Worked Steps on a Nanobody Against a Bacterial Carboxyltransferase Domain

The target is a carboxyltransferase domain-containing protein from bacteria, and the binder is a nanobody. Nothing described here was made or tested in a laboratory: structures and binding effects alike are computed predictions. Residues are numbered sequentially along each chain as shown.

Target sequence: MDSVKFLLTGDTSVSVEFGNEISTAINAKIRAFNIALQGSGIKGIVETVPSYRALMVHYDPAVIRYEKLVEQMQGLMGDLDKIEIPPSDVLEIPVLYGGEEGPDLEFVAKHNNKTPEEVIKIHSSTEYLIYMLGFTPGFTYLGGMSKEIATPRLQSPRVKIPGGSVGIAGEQTGVYPIDSPGGWQLIGLTPVKMYDPNRAVPILPEAGQYIKFRPIDRKEFEQIQKQVEAGAYECRRYPKKEEQK

Starting nanobody sequence: QVQLVESGGGLVQAGGSLRLSCAVSGRTDSIAVEGWFRQAPGKEREFVATIDDMPLKTLYADSVKGRFTISRDTAKNMVFLQMNSLKIEDTALYYCAVAKIPYYALARYESGYDYWGQGTQVTVSS

In silico complex, binder last:
């Protein structure tokens, strides 16, 4: 990660590239740069969108030209180490694993020579970095899933995957926020809405936070679902502690 | 390690059809996105099509939309490009590409893809 690259994307955005891997170190640099950019006073920036490798910077070319924007952003790079990054929160997400809610759990288990219970334990024991949100609001892409449960995508994608479905594809895991087609192996379902346009803050997760999955049974699933529908459920949230080196 | 081998190119008359195939081998369980690019003589390599599963979504270059269809057969580790209503300007070397991490913002760009094939030639004549 010795040099940052600037890639013009479309007519009105630039990807500020910090690397090409899922990494907490890269994520920290992206968050630091986003903070620096927000405090910079550069006119013409419309929004910024973090990913696993980059900060996508959308700008108004009627206000600032690409070359000038890149020049000003390059001027911010020297001080990134000085930026205080707030501690990340861990958002605890309840998941009903298996059954109709996780129809591919047994396939994932068999593929990896494990029991379904072992897959659940491995999947739910990690605090996953949300390294980016996807195209659909609330679609989370999570870093840190164990390779021991890595599983290829479905042979034939499903026409409809329920919103809240928790999936595995390759070495990745994530949550479908709304009903959509897709080909990820489905291992469980959360009653929590990752996206709800009727909430004051419609999108529950943010890039740079963590998700930890908590296995629940059907009784608790139904209880939480009622609370969510009534607007009365709040996910447990706690600060991330850095414990290993 | 992932390796890709394209096939199915050849000579075809304008208005015709071809189906390109891409055999993917190695660590195929790590692949999340597949795409096709092409390079016409004297031009830079350009995006043709991509397919992703979270959510299931296909994207096409405007120049091929409605004529080309990307698909895959995960059981056979194959990626396909069905090309219909071919035009002379579709003449190019066609490359298969795959990525381990789905990243929509770069789906139309070479930098969004980790592994590449060597290409298969498609020549469209009048």
């Amino acid at each position: 990660m010795d040099s940052v690259k600037f890639l013009l994307t479309g007519d009105t955005s630039v990807s500020v590239e910090f690397g090409n891997e899922i990494s907490t170190a890269i994520n920290a640099k992206i968050r630091a740069f986003n903070i620096a950019l927000q405090g910079s006073g550069i006119k013409g920036i419309v929004e910024t969108v973090p990913s696993y490798r980059a900060l996508m910077v959308h700008y108004d070319p009627a206000v600032i030209r690409y070359e000038k924007l890149v020049e000003q952003m390059q001027g911010l790079m020297g001080d990134l180490d000085k930026i205080e990054i707030p501690p990340s929160d861990v958002l605890e997400i309840p998941v009903l694993y298996g059954g109709e809610e996780g129809p591919d759990l047994e396939f994932v288990a068999k593929h990896n020579n494990k029991t379904p219970e072992e897959v659940i334990k491995i999947h739910s024991s990690t605090e996953y970095l949300i390294y980016m949100l996807g195209f659909t609001p609330g679609f989370t892409y999570l870093g840190g899933m164990s390779k021991e449960i890595a599983t290829p995508r479905l042979q034939s994608p499903r026409v409809k995957i329920p919103g809240g479905s928790v999936g595995i594809a390759g070495e990745q895991t994530g949550v479908y926020p709304i009903d959509s087609p897709g080909g990820w192996q489905l291992i469980g379902l959360t009653p929590v809405k990752m996206y709800d346009p009727n909430r004051a803050v419609p999108i529950l997760p943010e890039a740079g936070q963590y998700i930890k999955f908590r296995p629940i049974d059907r009784k608790e699933f139904e209880q939480i679902q009622k609370q969510v529908e009534a607007g009365a459920y709040e996910c447990r949230r706690y600060p991330k502690k850095e414990e290993q080196k | 390690q992932v390796q890709l081998v394209e096939s199915g190119g050849g000579l075809v008359q304008a208005g015709g059809s071809l189906r390109l195939s891409c055999a993917v081998s190695g660590r195929t369980d790590s692949i999340a996105v597949e795409g096709w690019f092409r390079q016409a003589p004297g031009k830079e390599r350009e995006f043709v099509a991509t397919i992703d599963d979270m959510p299931l979504k296909t994207l096409y270059a405007d120049s091929v939309k409605g004529r080309f269809t990307i698909s895959r057969d995960t059981a056979k580790n194959m990626v396909f490009l069905q090309m219909n209503s071919l035009k002379i300007e579709d003449t190019a070397l066609y490359y298969c590409a795959v990525a381990k991490i789905p990243y929509y913002a770069l789906a139309r760009y070479e930098s969004g893809y980790d592994y590449w094939g060597q290409g298969t030639q498609v020549t469209v004549s009048s």

In the modelled starting complex, all three CDR loops of the binder meet the target. In CDR1, E34 forms a salt bridge with the target's R153, and R27 forms one with E171. In CDR2, D53 also pairs with R153, M54 sits among F139, Y176 and W184, and L56 lies against P157 and P181. In CDR3, Y103 covers S51, Y52, R53 and M132, Y104 rests on F135, and Y109 meets T9 and G10. The S111 backbone hydrogen-bonds to R53. Each step below applies its substitutions to the working design, which changes only when the prediction improves.

What does L56T/Y104R, a pair of substitutions in CDR2 and CDR3, do to affinity for the target? It reduces it, according to the prediction. L56 starts against the target's P157 and P181, with a backbone hydrogen bond to P181, while Y104 lies on F135. With T56 and R104 the model gives no dependable placement for either side chain. A likely reason is that threonine offers less greasy surface to the two prolines, and arginine brings charge to an aromatic contact. The pair was tried together, so the blame cannot be divided. The working design stays as it was.

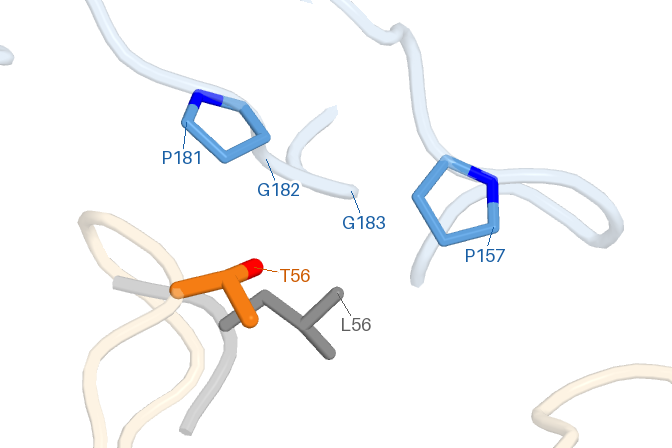
L56T, with the old side chain in gray, the new one in orange and the target's P157, P181, G182 and G183 in blue. Here and below, any dashes link polar atoms that lie close in one sampled model; the text follows the consensus of the predictions, so the two can differ.

Does S111R, near the end of CDR3, improve complementarity at the interface with the target? Yes, predicted binding improves. S111 contributes only a backbone hydrogen bond to the target's R53. R111 keeps that bond and adds a salt bridge with E17, a hydrogen bond to T9 and contact with L7. The gain probably comes from placing a long, positive side chain near an acidic residue, which seems to outweigh the cost of sitting close to the like-charged R53. R111 is carried forward.

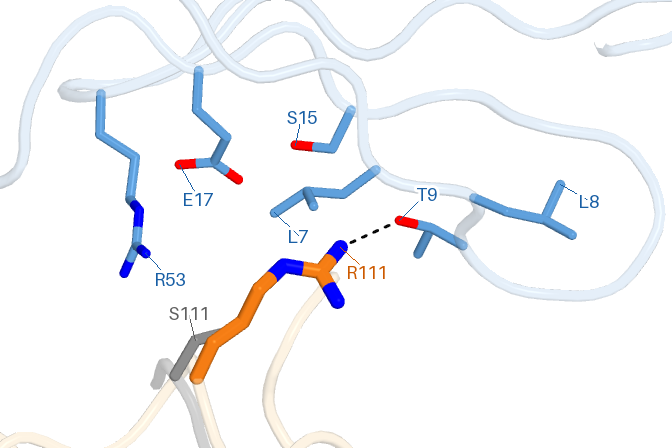
S111R, with the target's L7, L8, T9, S15, E17 and R53.

Relative to the working design, is the A105G/R111N variant a tighter or a looser binder of the target? Much looser, by prediction. A105 in CDR3 has only a marginal contact with the target's M56, whereas R111 holds E17, T9 and L7 as just described. Neither G105 nor N111 is placed with confidence. Asparagine is shorter and uncharged, so it cannot replace the salt bridge with E17, which may explain much of the loss. Glycine could also matter by loosening the loop, and this step does not separate the two. R111 and A105 remain.

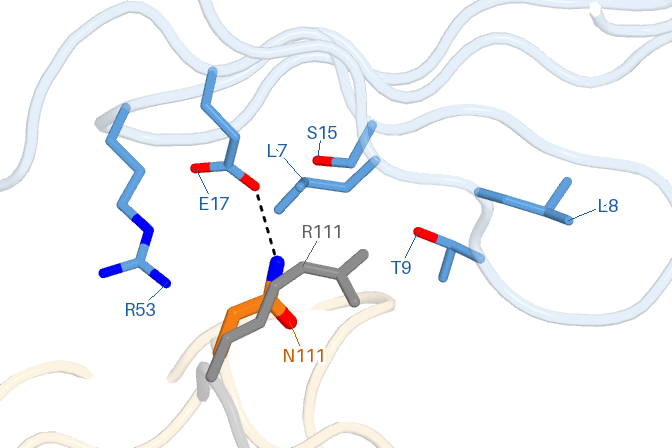
R111N, with the target's L7, L8, T9, S15, E17 and R53.

Does M54V/Y103Q favour binding or disfavour it? It disfavours it strongly in the model. M54, in CDR2, is surrounded by the target's F139, G174, V175, Y176 and W184, and its backbone hydrogen-bonds to Y141. Y103, in CDR3, hydrogen-bonds to S51 and spreads over Y52, R53 and M132. Neither replacement settles into a trustworthy position. Valine is shorter than methionine and probably fills the space between those residues less well. Glutamine also gives up an aromatic ring, but its share of the loss is unknown. The working design is unchanged.

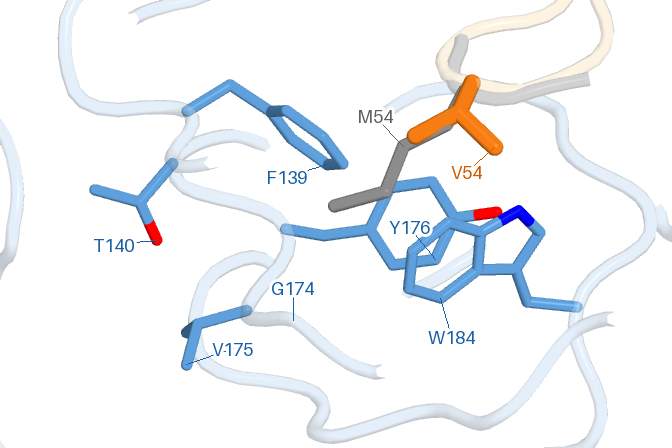
M54V, with the target's F139, T140, G174, V175, Y176 and W184.

What does R27L/S30N/Y109I, two substitutions in CDR1 and one in CDR3, do to affinity for the target? It lowers it greatly, the prediction says. In the working design R27 no longer has a lasting target contact, and S30 only grazes E171. Y109 does more: it rests on T9, and its side chain hydrogen-bonds to the backbone of G10. None of the three new side chains has a reliable modelled position. Isoleucine cannot form that side-chain hydrogen bond, so Y109I is a plausible source of trouble, though the step does not isolate it. All three original residues stay.

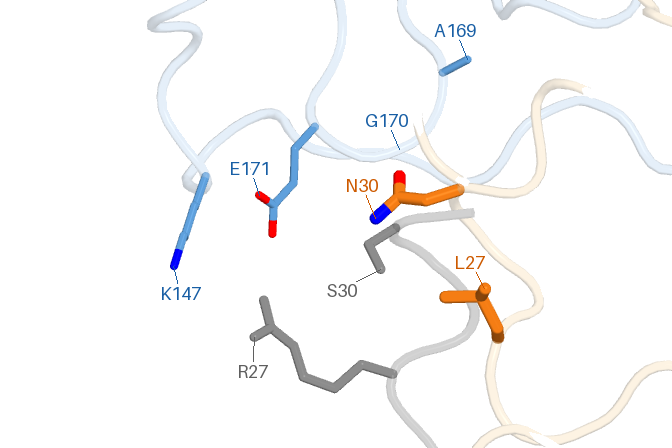
S30N and R27L, with the target's K147, A169, G170 and E171.

Does P55M/Y103D/Y104S, one substitution in CDR2 and two in CDR3, improve complementarity at the interface with the target? Yes, binding is predicted to improve. P55 touches only F139 on the target, while M55 reaches T136, F139, Y176, P177, I178 and S180. D103 keeps M132 but gives up S51, Y52 and R53. S104 stays on F135 and hydrogen-bonds to the backbone of G134. Elsewhere, the binder's V33, T50 and D52 now reach F135, while E34 loses its salt bridge with R153. The long, flexible, greasy methionine is the likeliest help, but the three changes arrive together. All three are carried forward.

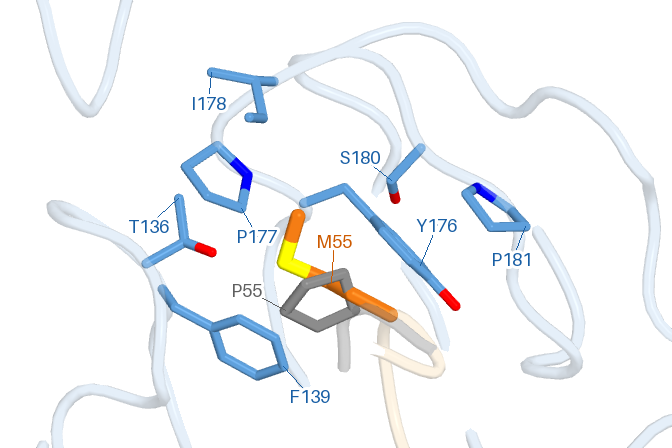
P55M, with the target's T136, F139, Y176, P177, I178, S180 and P181.

Relative to the working design, is the M55F/S104T variant a tighter or a looser binder of the target? Looser, as modelled. F55 keeps nearly all of M55's neighbours on the target, missing only I178. T104 still rests on F135 and gains Y141, but it no longer hydrogen-bonds to the backbone of G134. E34 regains its salt bridge with R153, while V33, T50 and D52 move off F135. The lost hydrogen bond may contribute, yet with gains and losses so mixed the contacts do not settle the matter. M55 and S104 are kept.

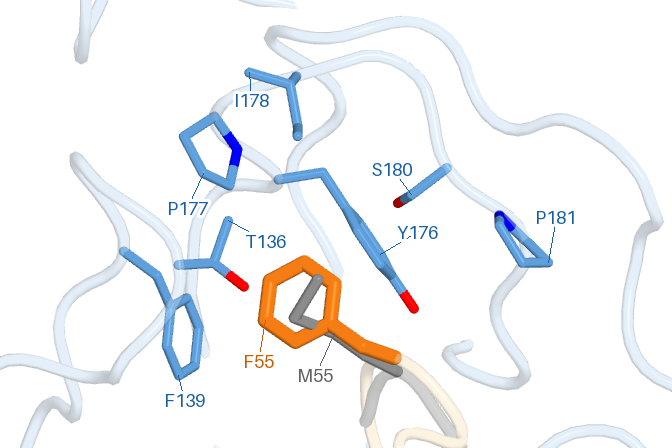
M55F, with the target's T136, F139, Y176, P177, I178, S180 and P181.

Does M54L/M55K, at adjacent positions in CDR2, favour binding or disfavour it? It disfavours it strongly, by prediction. M54 is enclosed by the target's F139, Y141, G174, V175, Y176 and W184, and M55 lies along T136, F139, Y176, P177, I178 and S180. The model cannot place L54 or K55 with any certainty. Lysine puts a positive charge where the surroundings are largely greasy, which probably hurts. Leucine is a milder change whose own effect stays hidden. Both methionines remain.

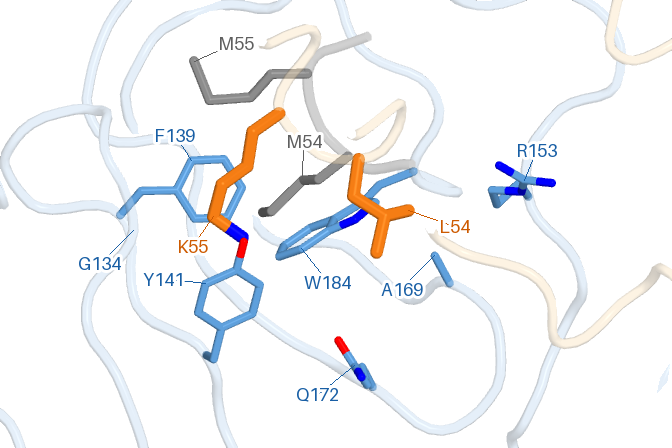
M54L and M55K, with the target's G134, F139, Y141, R153, A169, Q172 and W184.

What does M55P, made alone, do to affinity for the target? It reduces it greatly, according to the model. Of M55's neighbours on the target, P55 keeps only Y176. E34 recovers its salt bridge with R153 and L56 regains contact with P181, but D53 loses a hydrogen bond to W184 and the M54 backbone loses one to Y176. Proline is shorter and more rigid than methionine, so it probably cannot cover the same greasy patch. Because nothing else changes, this step ties a large predicted benefit to M55 in this design. M55 stays.

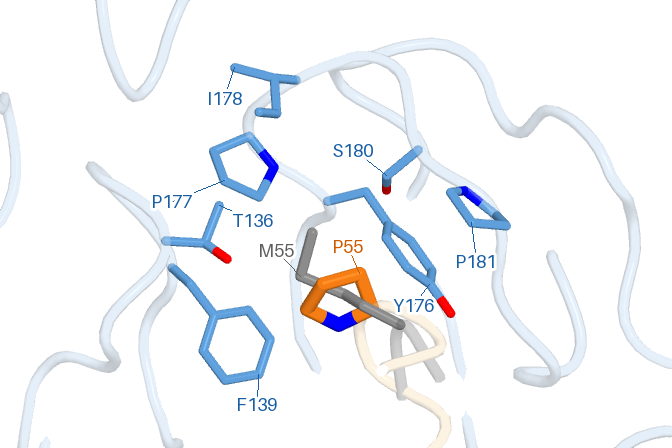
M55P, with the target's T136, F139, Y176, P177, I178, S180 and P181.

Does D53Y/L59I/Y109L, two substitutions in CDR2 and one in CDR3, improve complementarity at the interface with the target? No, predicted binding worsens severely. D53 forms a salt bridge with the target's R153 and a hydrogen bond to W184. L59 rests on F135, and Y109 on T9. All three replacements lack a dependable pose. Tyrosine has no negative charge to offer R153, a reasonable suspect for part of the loss, but any of the three could be responsible. The working design keeps D53, L59 and Y109.

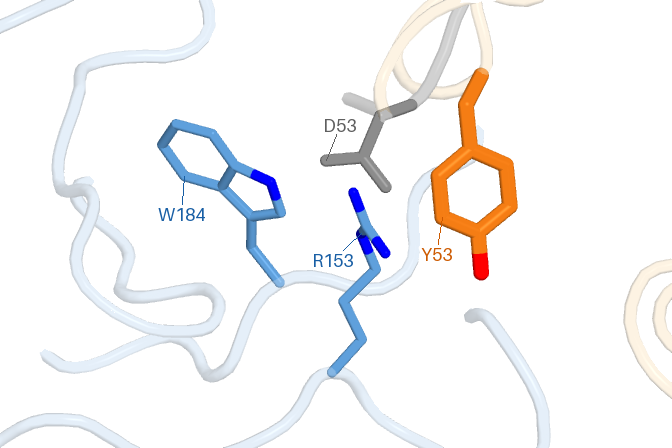
D53Y, with the target's R153 and W184.

Relative to the working design, is the R111L variant a tighter or a looser binder of the target? Looser, the prediction says. L111 still lies against L7 and T9, and its backbone still hydrogen-bonds to R53. What disappears is the salt bridge with E17, along with the side-chain hydrogen bond to T9. Since this is a single substitution that keeps the greasy contact, the loss suggests that the charge of R111 matters here, beyond its bulk. R111 stays.

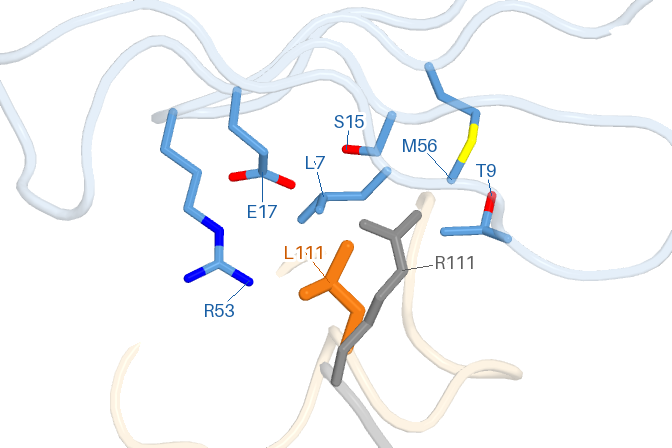
R111L, with the target's L7, T9, S15, E17, R53 and M56.

Does D103M, in CDR3, favour binding or disfavour it? It disfavours it, as computed. D103 touches only M132 on the target. M103 leaves that residue for F135, and its backbone gains a hydrogen bond to Y141, while the binder's D114 picks up a salt bridge with R53. In exchange, V33, T50 and D52 all lose F135. Crowding around F135 may be the cost, but the contacts do not plainly explain the result. D103 is retained.

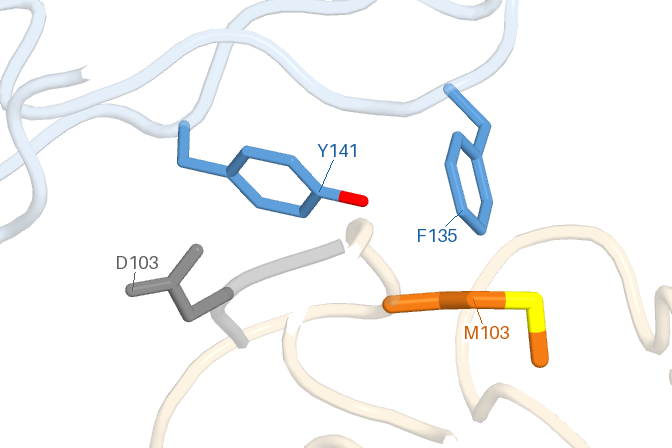
D103M, with the old binder laid onto the new pose and the target's F135 and Y141.

What does D52N/P102K, a pair in CDR2 and CDR3, do to affinity for the target? It cuts it sharply, by prediction. D52 rests on the target's F135, and N52 has no lasting contact. K102 keeps P102's place against M132 and Y141. V33 and T50 also leave F135, and M55 loses P177, although E34 regains its salt bridge with R153. A lysine charge beside M132 and Y141 may be unwelcome, but the pair leaves each share unresolved. D52 and P102 stay.

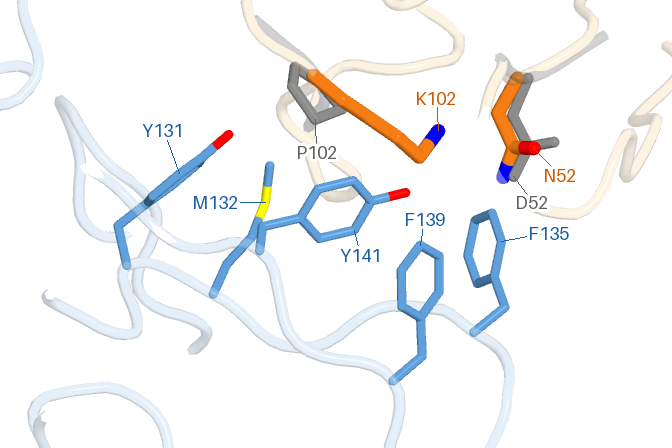
P102K and D52N, with the target's Y131, M132, F135, F139 and Y141.

Does D52Y/A105E, again a CDR2 and CDR3 pair, improve complementarity at the interface with the target? Yes, modelled binding improves. Y52 stays on F135, now with an aromatic ring. A105 has only a slight contact with M56, whereas E105 lies against V49, M56 and M132 and hydrogen-bonds to H58. E34 also recovers its salt bridge with R153, though V33 and T50 move off F135. The longer, polar E105 probably helps by reaching H58, but Y52 may share the credit. Both substitutions are carried forward.

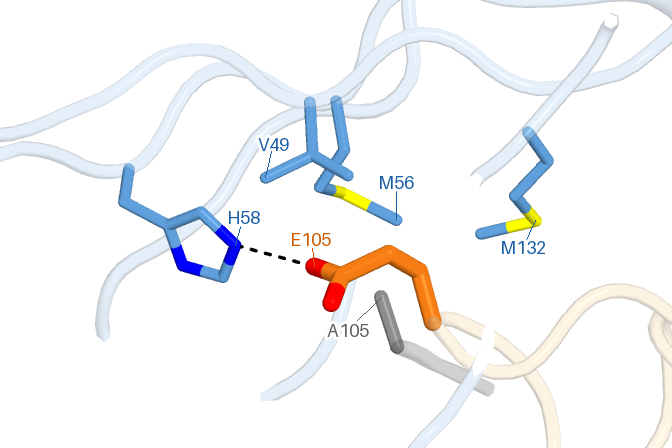
A105E, with the target's V49, M56, H58 and M132.

Relative to the working design, is the D29Y/A107V variant, changed in CDR1 and CDR3, a tighter or a looser binder of the target? Tighter, by prediction. D29 and Y29 both rest on the target's P152. A107 is only just in reach of F135, and V107 has no steady contact. Elsewhere D53 gains F139 while L59 loses F135. Tyrosine's larger aromatic surface probably suits the proline better than a small charged group does, though A107V is not excluded as a contributor. Y29 and V107 are carried forward.

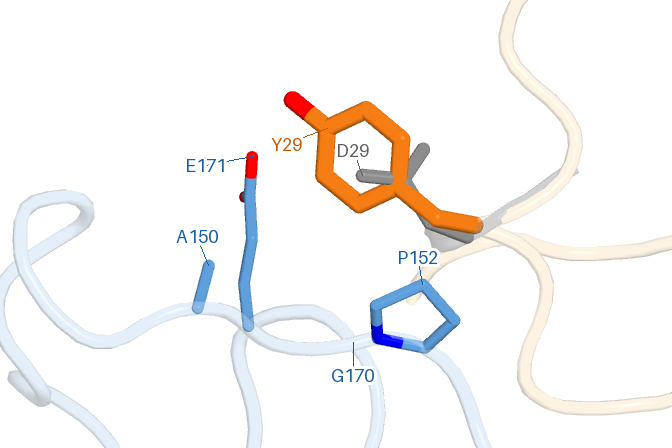
D29Y, with the target's A150, P152, G170 and E171.

Does K100H/L106E, two substitutions in CDR3, favour binding or disfavour it? It disfavours it strongly in the prediction. K100 has a slim contact with the target's Q172, and L106 has equally light ones with T9, R53 and M56. Neither H100 nor E106 is confidently placed. Glutamate exchanges a greasy side chain for a charged one, which may disturb this part of the loop, but such minor contacts do not account for so large a loss. K100 and L106 stay.

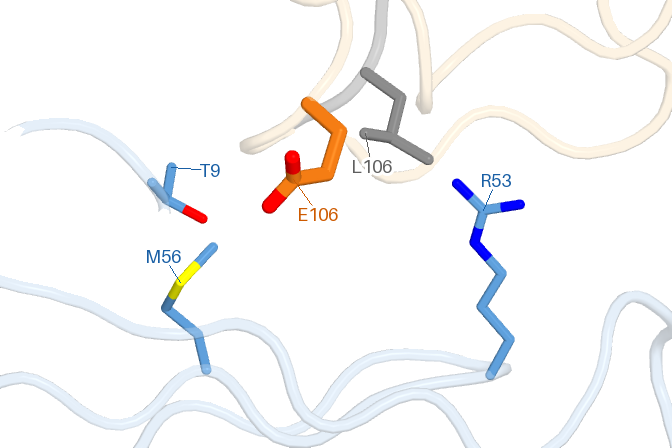
L106E, with the target's T9, R53 and M56.

The best design overall is therefore the one that combines D29Y, D52Y, P55M, Y103D, Y104S, A105E, A107V and S111R. Its predicted binding is far better than that of the starting nanobody, and its modelled interface is confident.

Final nanobody sequence: QVQLVESGGGLVQAGGSLRLSCAVSGRTYSIAVEGWFRQAPGKEREFVATIYDMMLKTLYADSVKGRFTISRDTAKNMVFLQMNSLKIEDTALYYCAVAKIPDSELVRYERGYDYWGQGTQVTVSS

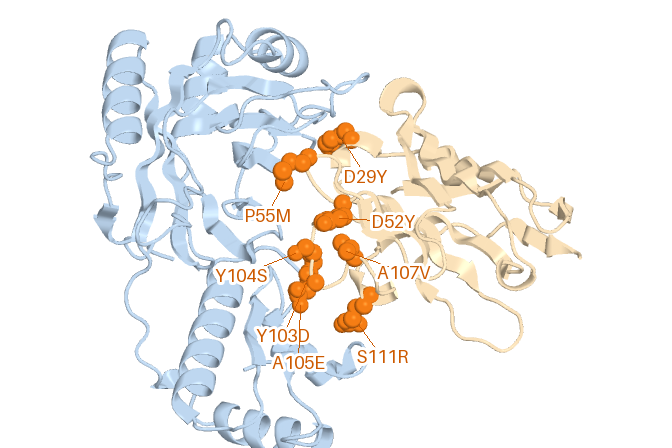
The whole final complex, with the target in pale blue, the binder in pale orange and the side chains that differ from the start as orange spheres.

What, then, does this target want from a binder? The predictions favor long, flexible, greasy side chains at the tip of CDR2. M55 is the best supported: proline alone loses heavily there, and variants with phenylalanine or lysine also lose, though each came with a second change. M54, set among F139, G174, V175, Y176 and W184, looks worth keeping, since both variants that alter it fail badly, again in company. L56 against P157 and P181 carries a similar but weaker hint.

At the end of CDR3, position 111 calls for a long, positive side chain that can pair with the target's E17. Arginine improves on serine, and leucine alone falls short. At 105, glutamate is favored for its reach to H58 and the neighbouring V49, M56 and M132. Aromatic residues at 29 and 52 appear to suit P152 and F135, and a small polar serine at 104 is compatible with F135, but each of these came in with other substitutions. At 103, aspartate is predicted to do better than methionine, for reasons the contacts leave open.

The predictions advise against placing lysine at 55, removing the charge at 111, or shortening the side chain at 55. They also urge caution at D53, P102, L106 and Y109, where every variant tried loses heavily but always alongside another change.